# Side-chain changes in a nanobody against ThiS

This site on the thiamine biosynthesis protein ThiS, from Saccharospirillaceae, posed a mixed chemical problem. Methionines and leucines lay among glutamines, a histidine and charged groups, so a binder had to cover greasy surface while leaving the polar neighbours with hydrogen-bond partners. All structures and shifts in binding described here were predicted, and none was measured.

Target sequence: MVTVSFTENLQKHLRCDAVTVKPGTLDEVLAQVFEDYPSLAGYVLDDQGELRKHVMLAIDQQLVQGALPRGQRLDQGSRLHIMQALSGG

Starting nanobody: QVQLVESGGGLVQAGGSLRLSCAASGFTLPPIIMAWFRRAPGKEREFVAAIDLSLDIPFYTDSVKGRFTISRDHAKNTVSLQMNSLRPEDTAVYYCATEGAGDDDDYWGQGTRVTVSA

Here is the predicted structure of the unmutated complex.
Amino acid sequence: MVTVSFTENLQKHLRCDAVTVKPGTLDEVLAQVFEDYPSLAGYVLDDQGELRKHVMLAIDQQLVQGALPRGQRLDQGSRLHIMQALSGG
Amino acid sequence: QVQLVESGGGLVQAGGSLRLSCAASGFTLPPIIMAWFRRAPGKEREFVAAIDLSLDIPFYTDSVKGRFTISRDHAKNTVSLQMNSLRPEDTAVYYCATEGAGDDDDYWGQGTRVTVSA
Repeated sequence: MVTVSFTENLQKHLRCDAVTVKPGTLDEVLAQVFEDYPSLAGYVLDDQGELRKHVMLAIDQQLVQGALPRGQRLDQGSRLHIMQALSGG
Repeated sequence: QVQLVESGGGLVQAGGSLRLSCAASGFTLPPIIMAWFRRAPGKEREFVAAIDLSLDIPFYTDSVKGRFTISRDHAKNTVSLQMNSLRPEDTAVYYCATEGAGDDDDYWGQGTRVTVSA
């Protein structure tokens, strides 16, 4: 299973909690998260399916930078962490 | 008065190690994330590493993963960046930053210089 977790401020703001989902591509993992929390889709992704400016993802402790790697596979035991982005200054 | 103070920068040869520290004080509420950014000469500031302080989940930019380790001292509001296998490309001023809880603004330190010679 893949563990999807959120920072404390997102859990409170969006009323969500960590979930465990089936392995798959990032696209498939996110789809399972959005089935559990449908309102997250609009908060996390823009209308082009890219991360909103104020959201960051980390896959297995590596920050996603640039285009969302939709086809990247998350295997058994992988972790996805969803965060509010720090201000760039 | 929120303050972030970086320390531990210096000159080191390629392949060497340095440990940076960021001491945070003056927060009314505990920070949620503490992070390291760096700025090389003539470049824009870039993300290096961060830690979610509630879950102790670290995360890294691709170029430093496996070489750098971010950790925190729960007792002291201090976050460290252990930098191993340093390369000349790691030469930069390193800044710590934090996201405050609630409506607090992000805060930035003044930076510590790291120079890696060939």

Numbering is sequential along each chain, not by an antibody scheme. Each step changed the parent, meaning the best design up to that point. Changed residues belong to the binder, and the partners they touched belong to the target.

## I33→A

I33 in CDR1 rested against target T7 and M83. Introduced into this binder, I33→A was predicted to be neutral for binding, and the parent stayed. Alanine only grazed M83, but new packing of binder F47 on M56 and binder I57 on R79 may have compensated.

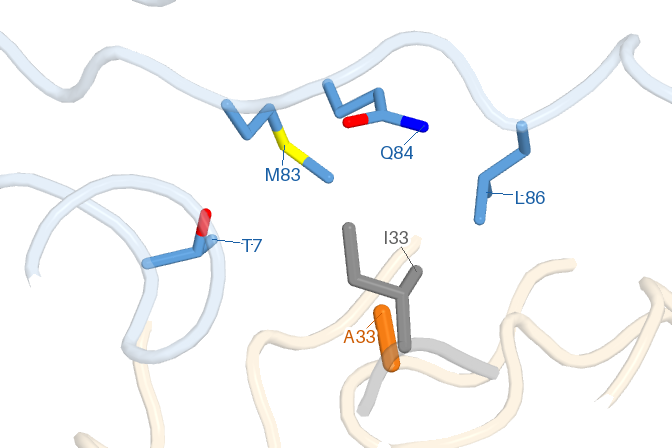
I33→A near target T7, M83 and L86, with the old side chain gray, the new one orange and target residues blue. Only one of the repeated predictions is pictured each time, with dashes for its possible hydrogen bonds; the text follows the consensus of the predictions, so the two can differ.

## D52→E and F59→Y

In CDR2, D52 hydrogen-bonded to target H81, while F59 lay against A58, Q61, L63 and M83. The computed binding verdict on D52→E with F59→Y was much worse. No reliable pose emerged, though either larger side chain could have crowded the site.

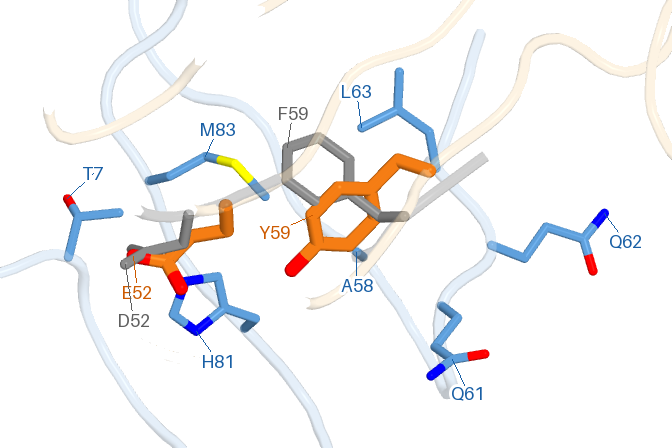
D52→E and F59→Y near target A58, Q61, L63, H81 and M83.

## D52→S and D106→L

D52 engaged target H81, and D106 in CDR3 bonded to the backbone of S87. It seemed that D52→S with D106→L left predicted affinity far lower. The binder could not be placed with confidence, perhaps because two carboxylate acceptors went at once.

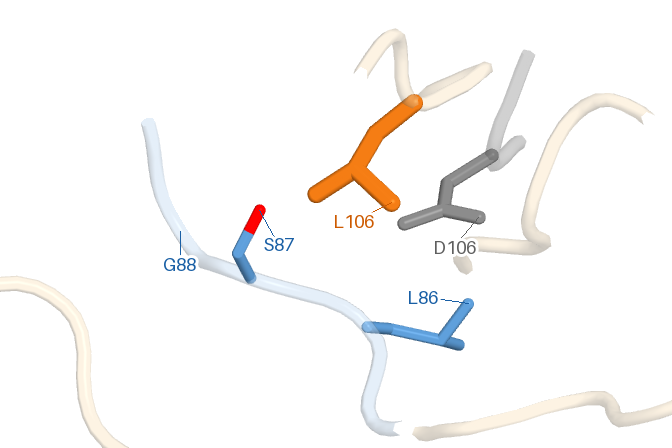
D106→L beside target L86, S87 and G88.

## I33→L and P58→Y

I33 touched target T7 and M83, and P58 in CDR2 touched Q61. Introduced together, I33→L and P58→Y were a large setback for modelled binding. Without a dependable structure, neither could be singled out.

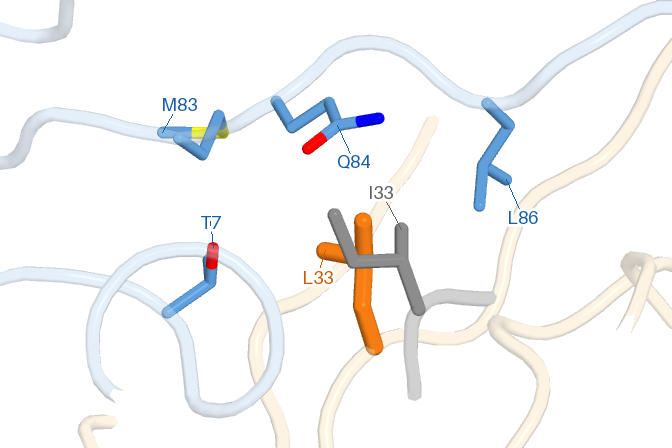
I33→L near target T7, M83, Q84 and L86.

## L55→P

L55 in CDR2 only brushed target S5, F6 and H81. The verdict on L55→P was that predicted binding worsened. The pose was uncertain, but proline restricts the backbone and may have distorted the loop.

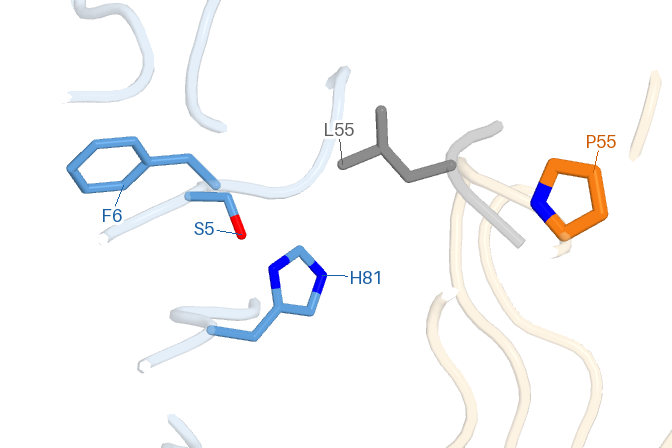
L55→P laid onto the parent's pose, near target S5, F6 and H81.

## S54→E

S54 in CDR2 made marginal contact with target E8. S54→E appeared to leave computed affinity much lower. No convincing complex formed, and repulsion between the two glutamates was a plausible cause.

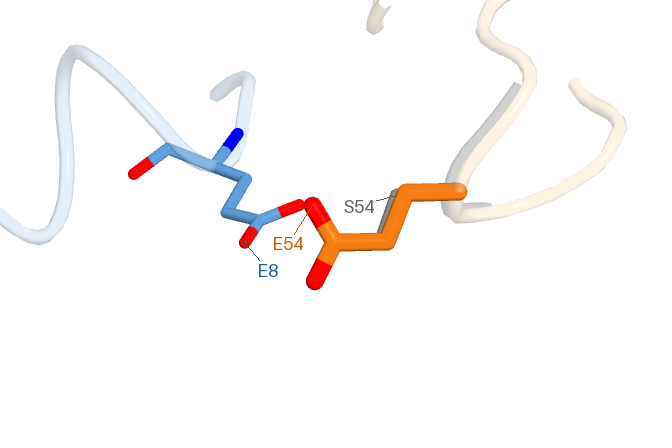
S54→E laid onto the parent's pose, beside target E8.

## P58→Y and E99→L

P58 met target Q61, while E99 in CDR3 hydrogen-bonded to N9 and leaned on L86. In this binder, P58→Y with E99→L was a severe setback for predicted binding. The pose was unresolved. Tyrosine at 58 had now featured in two poor variants, although leucine also could not supply the bond to N9.

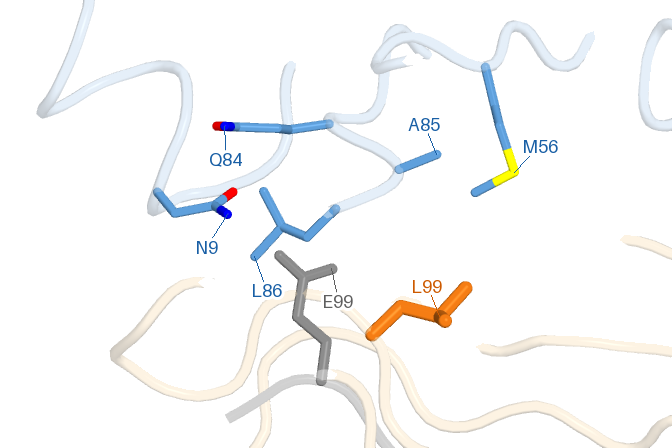
E99→L near target N9, M56 and L86.

## S54→K and F59→H

S54 skimmed target E8, and F59 covered A58, Q61, L63 and M83. The modelled binding verdict on S54→K with F59→H was far worse. No pose was trustworthy. Polar histidine may have suited the largely greasy patch poorly, but the lysine could also have contributed.

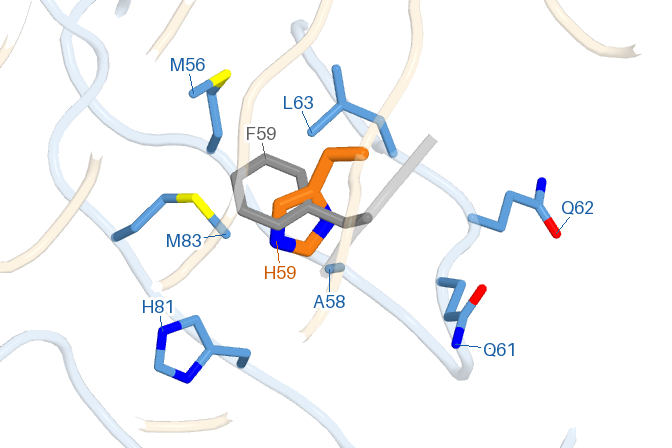
F59→H among target A58, Q61, L63 and M83.

## I57→T

I57 in CDR2 sat against target H81. It seemed that I57→T left expected affinity far lower. The variant found no clear placement, suggesting that this position needed more nonpolar bulk than threonine offered.

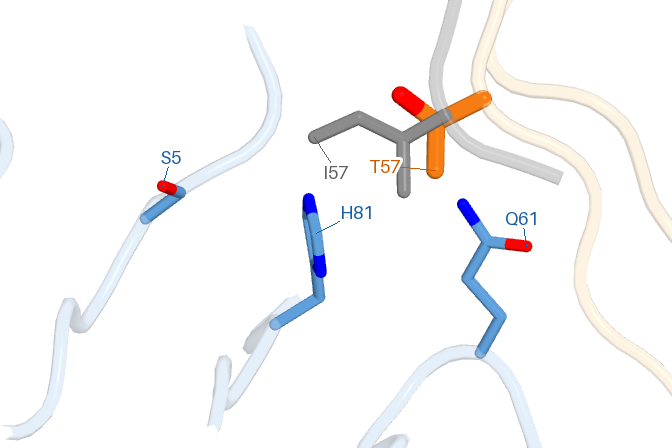
I57→T near target S5, Q61 and H81.

## L55→Y and I57→F

L55 grazed target S5, F6 and H81, and I57 also contacted H81. Introduced as a pair, L55→Y and I57→F improved predicted binding, and the variant became the parent.

Y55 packed against S5 and H81 and hydrogen-bonded to Q11 and the F6 backbone. F57 spread across D60, Q61, R79 and H81. The flat rings probably helped by covering more surface, though their shares could not be separated.

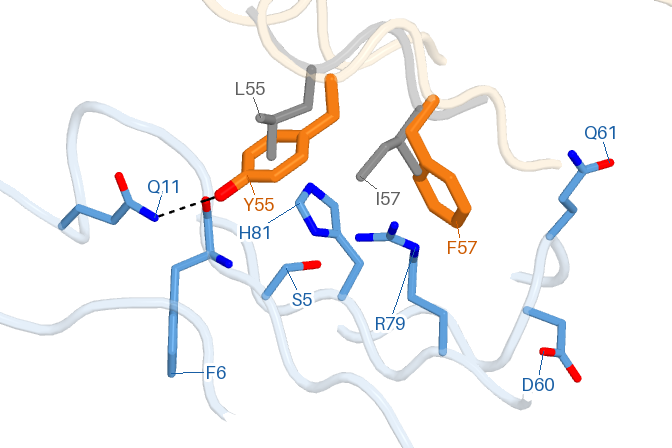
L55→Y and I57→F with target S5, F6, Q11, D60, Q61, R79 and H81.

## Y55→M and P58→Q

Y55 engaged target S5, F6, Q11 and H81, while P58 rested on Q61. The verdict on Y55→M with P58→Q was a steep fall in computed binding. M55 kept only H81, and binder I32 lost T7. Q58 bonded to Q61 through backbone and side chain, apparently without offsetting the pair's costs.

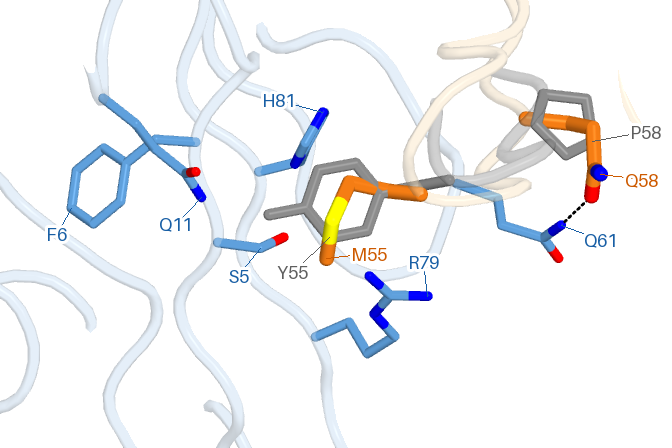
Y55→M and P58→Q near target S5, F6, Q11, Q61 and H81.

## I33→L

In this parent, I33 scarcely reached target M83 and L86. I33→L appeared to leave predicted affinity higher, and it was carried forward. Leucine settled against M83, perhaps because branching farther from the backbone gave a better fit. Its earlier poor showing had come alongside P58→Y and in a different parent.

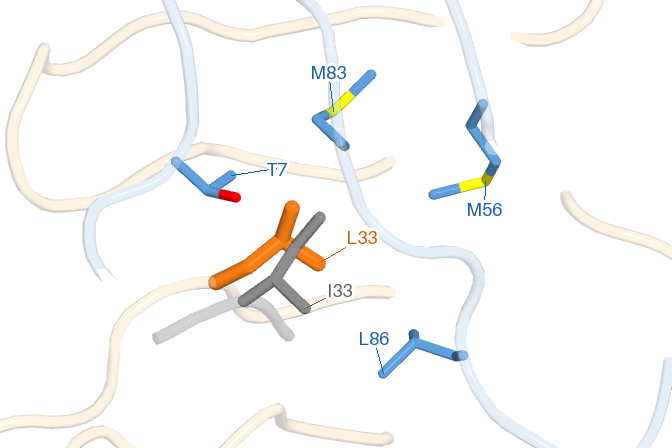
I33→L near target T7, M56, M83 and L86.

## F59→W

F59 still lay against target A58, Q61, L63 and M83. Introduced alone, F59→W was a major setback for modelled binding. No reliable pose remained, so the larger indole may have exceeded the available room.

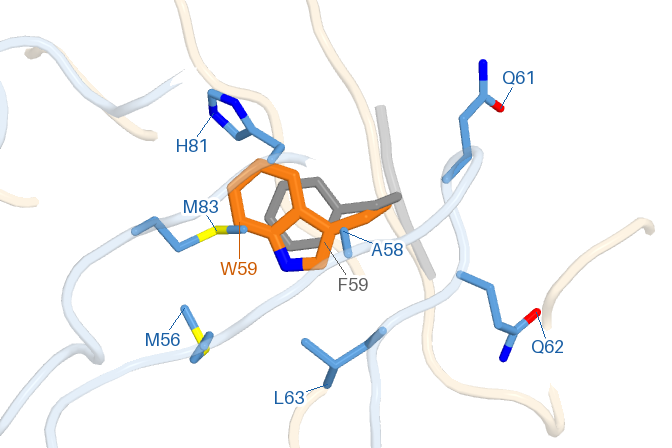
F59→W among target A58, Q61, L63 and M83.

## P58→K and F59→T

P58 lightly touched target D60 and Q61, while F59 occupied its patch around L63 and M83. The predicted binding verdict on P58→K with F59→T was much worse.

K58 merely brushed Q61. T59 bonded to the backbones of Q61 and L63 but no longer packed against L63. Binder F57 and W108 gained contacts, whereas binder I32 lost T7 and N9 and L33 lost M83, suggesting an unfavourable shift of the interface.

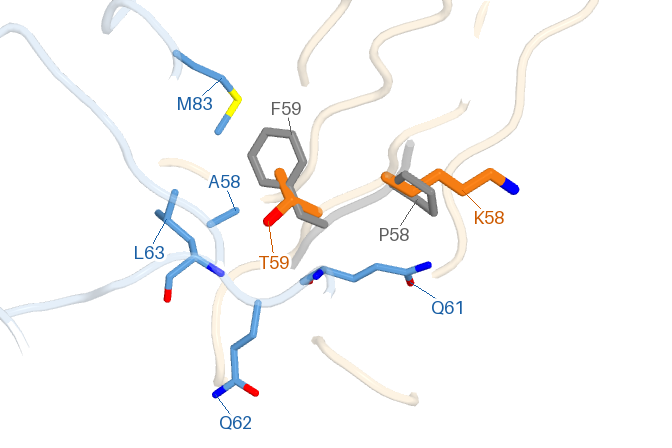
P58→K and F59→T near target A58, Q61, L63 and M83.

## G100→A

G100 in CDR3 had no consistent target contact. It seemed that G100→A left computed affinity higher, and the change was kept. The backbones of binder A100 and D103 bonded to N9, and binder D106 bonded to the G88 backbone, although some packing on T7, M83 and L86 was lost. Alanine, being less flexible than glycine, may have steadied a useful loop shape.

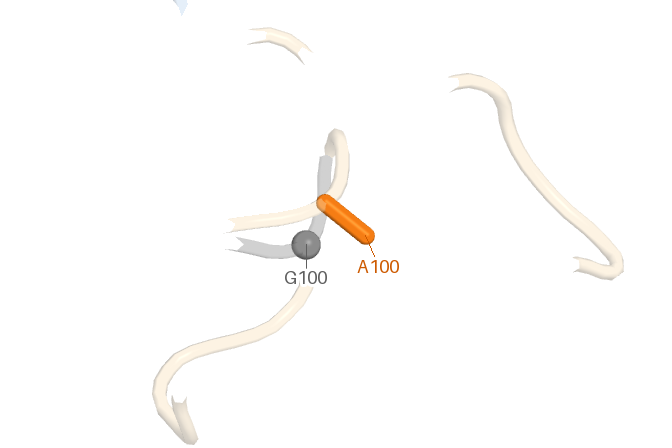
G100→A, with no target residue close enough to be drawn.

## F57→S

F57 lay across target Q61, R79 and H81. Placed in this binder, F57→S was a large setback for predicted binding. Serine held no lasting contact. As with threonine earlier, a small polar group probably left this surface uncovered.

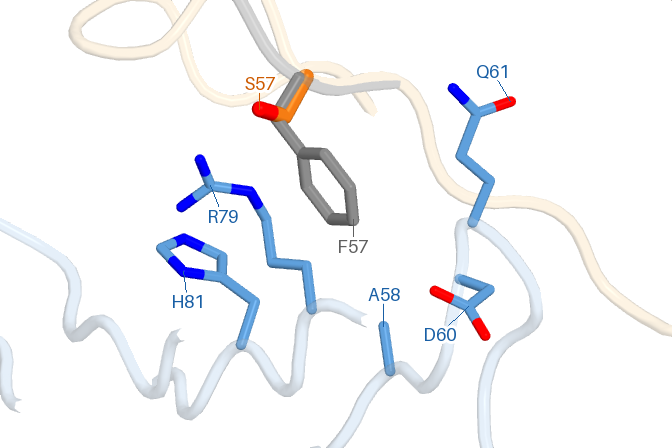
F57→S near target D60, Q61, R79 and H81.

## S54→N and Y55→L

S54 hardly met target E8, while Y55 packed against S5 and H81 and bonded to F6 and Q11. The verdict on S54→N with Y55→L was improved modelled binding, and both passed into the parent.

N54 hydrogen-bonded to E8, while the restored leucine only skimmed S5, R79 and H81. A neutral donor plausibly suited the acidic partner, but neither change was isolated, and the contacts did not explain why tyrosine's bonds were dispensable.

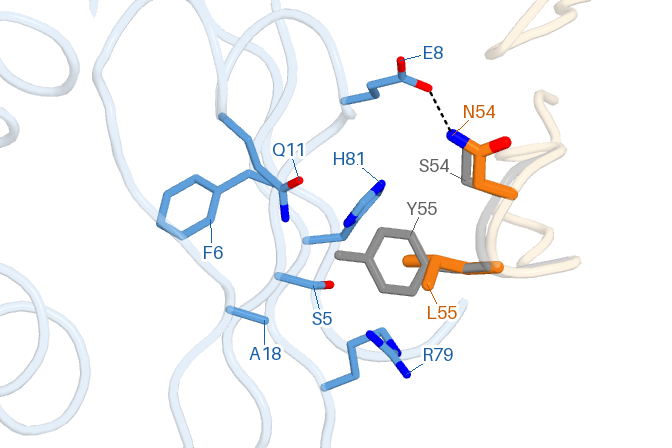
S54→N and Y55→L near target S5, F6, E8, Q11 and H81.

## P58→S

P58 made only glancing contact with target D60 and Q61. P58→S appeared to leave predicted affinity about where it was, so proline stayed. Serine bonded to Q61 through backbone and side chain, but binder F57 lost its packing there, which may have cancelled the gain.

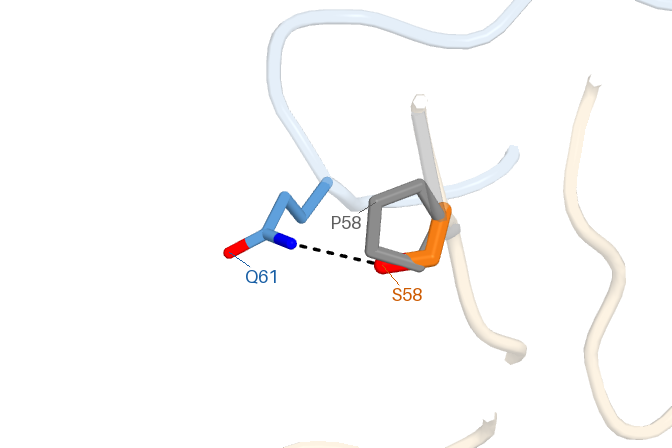
P58→S beside target Q61.

## I32→T and N54→S

I32 in CDR1 rested on target E8 and N9, and N54 bonded to E8. Introduced together, I32→T and N54→S were a setback for computed binding and were not kept. S54 still bonded to E8, whereas T32 lost N9 and binder D106 lost L86. That hinted at lost packing as the cause, without isolating either change.

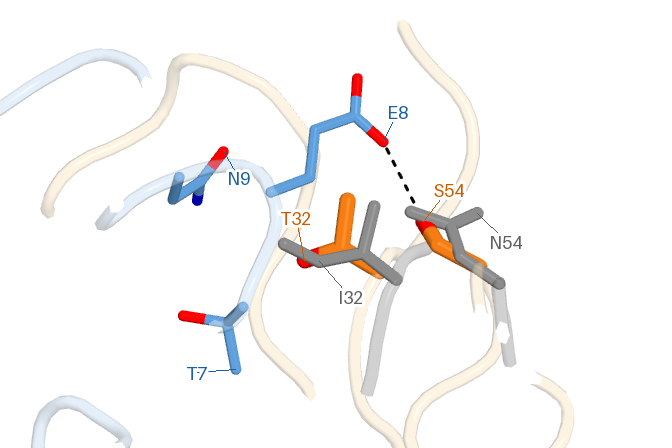
I32→T and N54→S near target T7, E8 and N9.

## I33→L, S54→N, I57→F and G100→A combined

The best design overall differed from the start by these four changes and was predicted to bind far better, with a confidently modelled interface.

Final sequence: QVQLVESGGGLVQAGGSLRLSCAASGFTLPPILMAWFRRAPGKEREFVAAIDLNLDFPFYTDSVKGRFTISRDHAKNTVSLQMNSLRPEDTAVYYCATEAAGDDDDYWGQGTRVTVSA

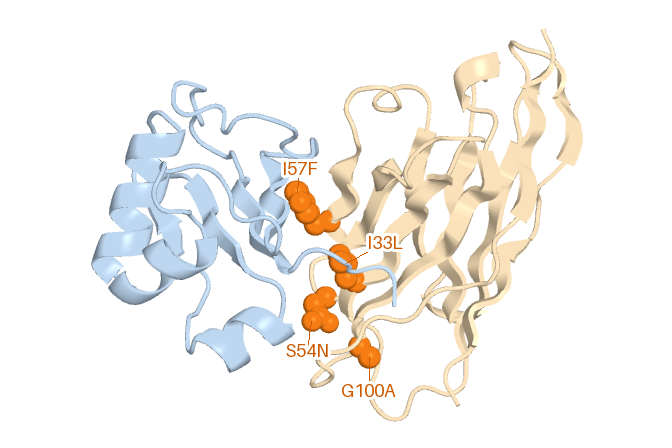
The final complex, with the target pale blue, the binder pale orange and side chains that differ from the start as orange spheres.

## What the predictions favoured

The predictions favoured two phenylalanines in the binder's CDR2: F57 across target D60, Q61, R79 and H81, and F59 on A58, Q61, L63 and M83. Further nonpolar cover came from binder I32 on target E8 and N9, L33 and F37 on target L86, and F47 on target L63.

Around this packing, the preferred design placed hydrogen bonds from binder D52 to H81, N54 to E8, E99 to N9 and D106 to S87. Alanine was favoured over glycine at 100, where the CDR3 backbone also bonded to N9. In the framework, Y60 paired its backbone with target Q61 and L63, while T61 and D62 bonded to target Q65 and Q62.

Single changes argued against small polar residues at binder position 57, tryptophan at 59, glutamate at 54 and proline at 55. Replacing D52, E99 or D106, or putting a large residue at 58, also went with poor predicted binding, but only in paired changes, so those warnings were less certain. Extra hydrogen bonds were not enough on their own, and the predictions favoured designs that kept the nonpolar cover at 57 and 59.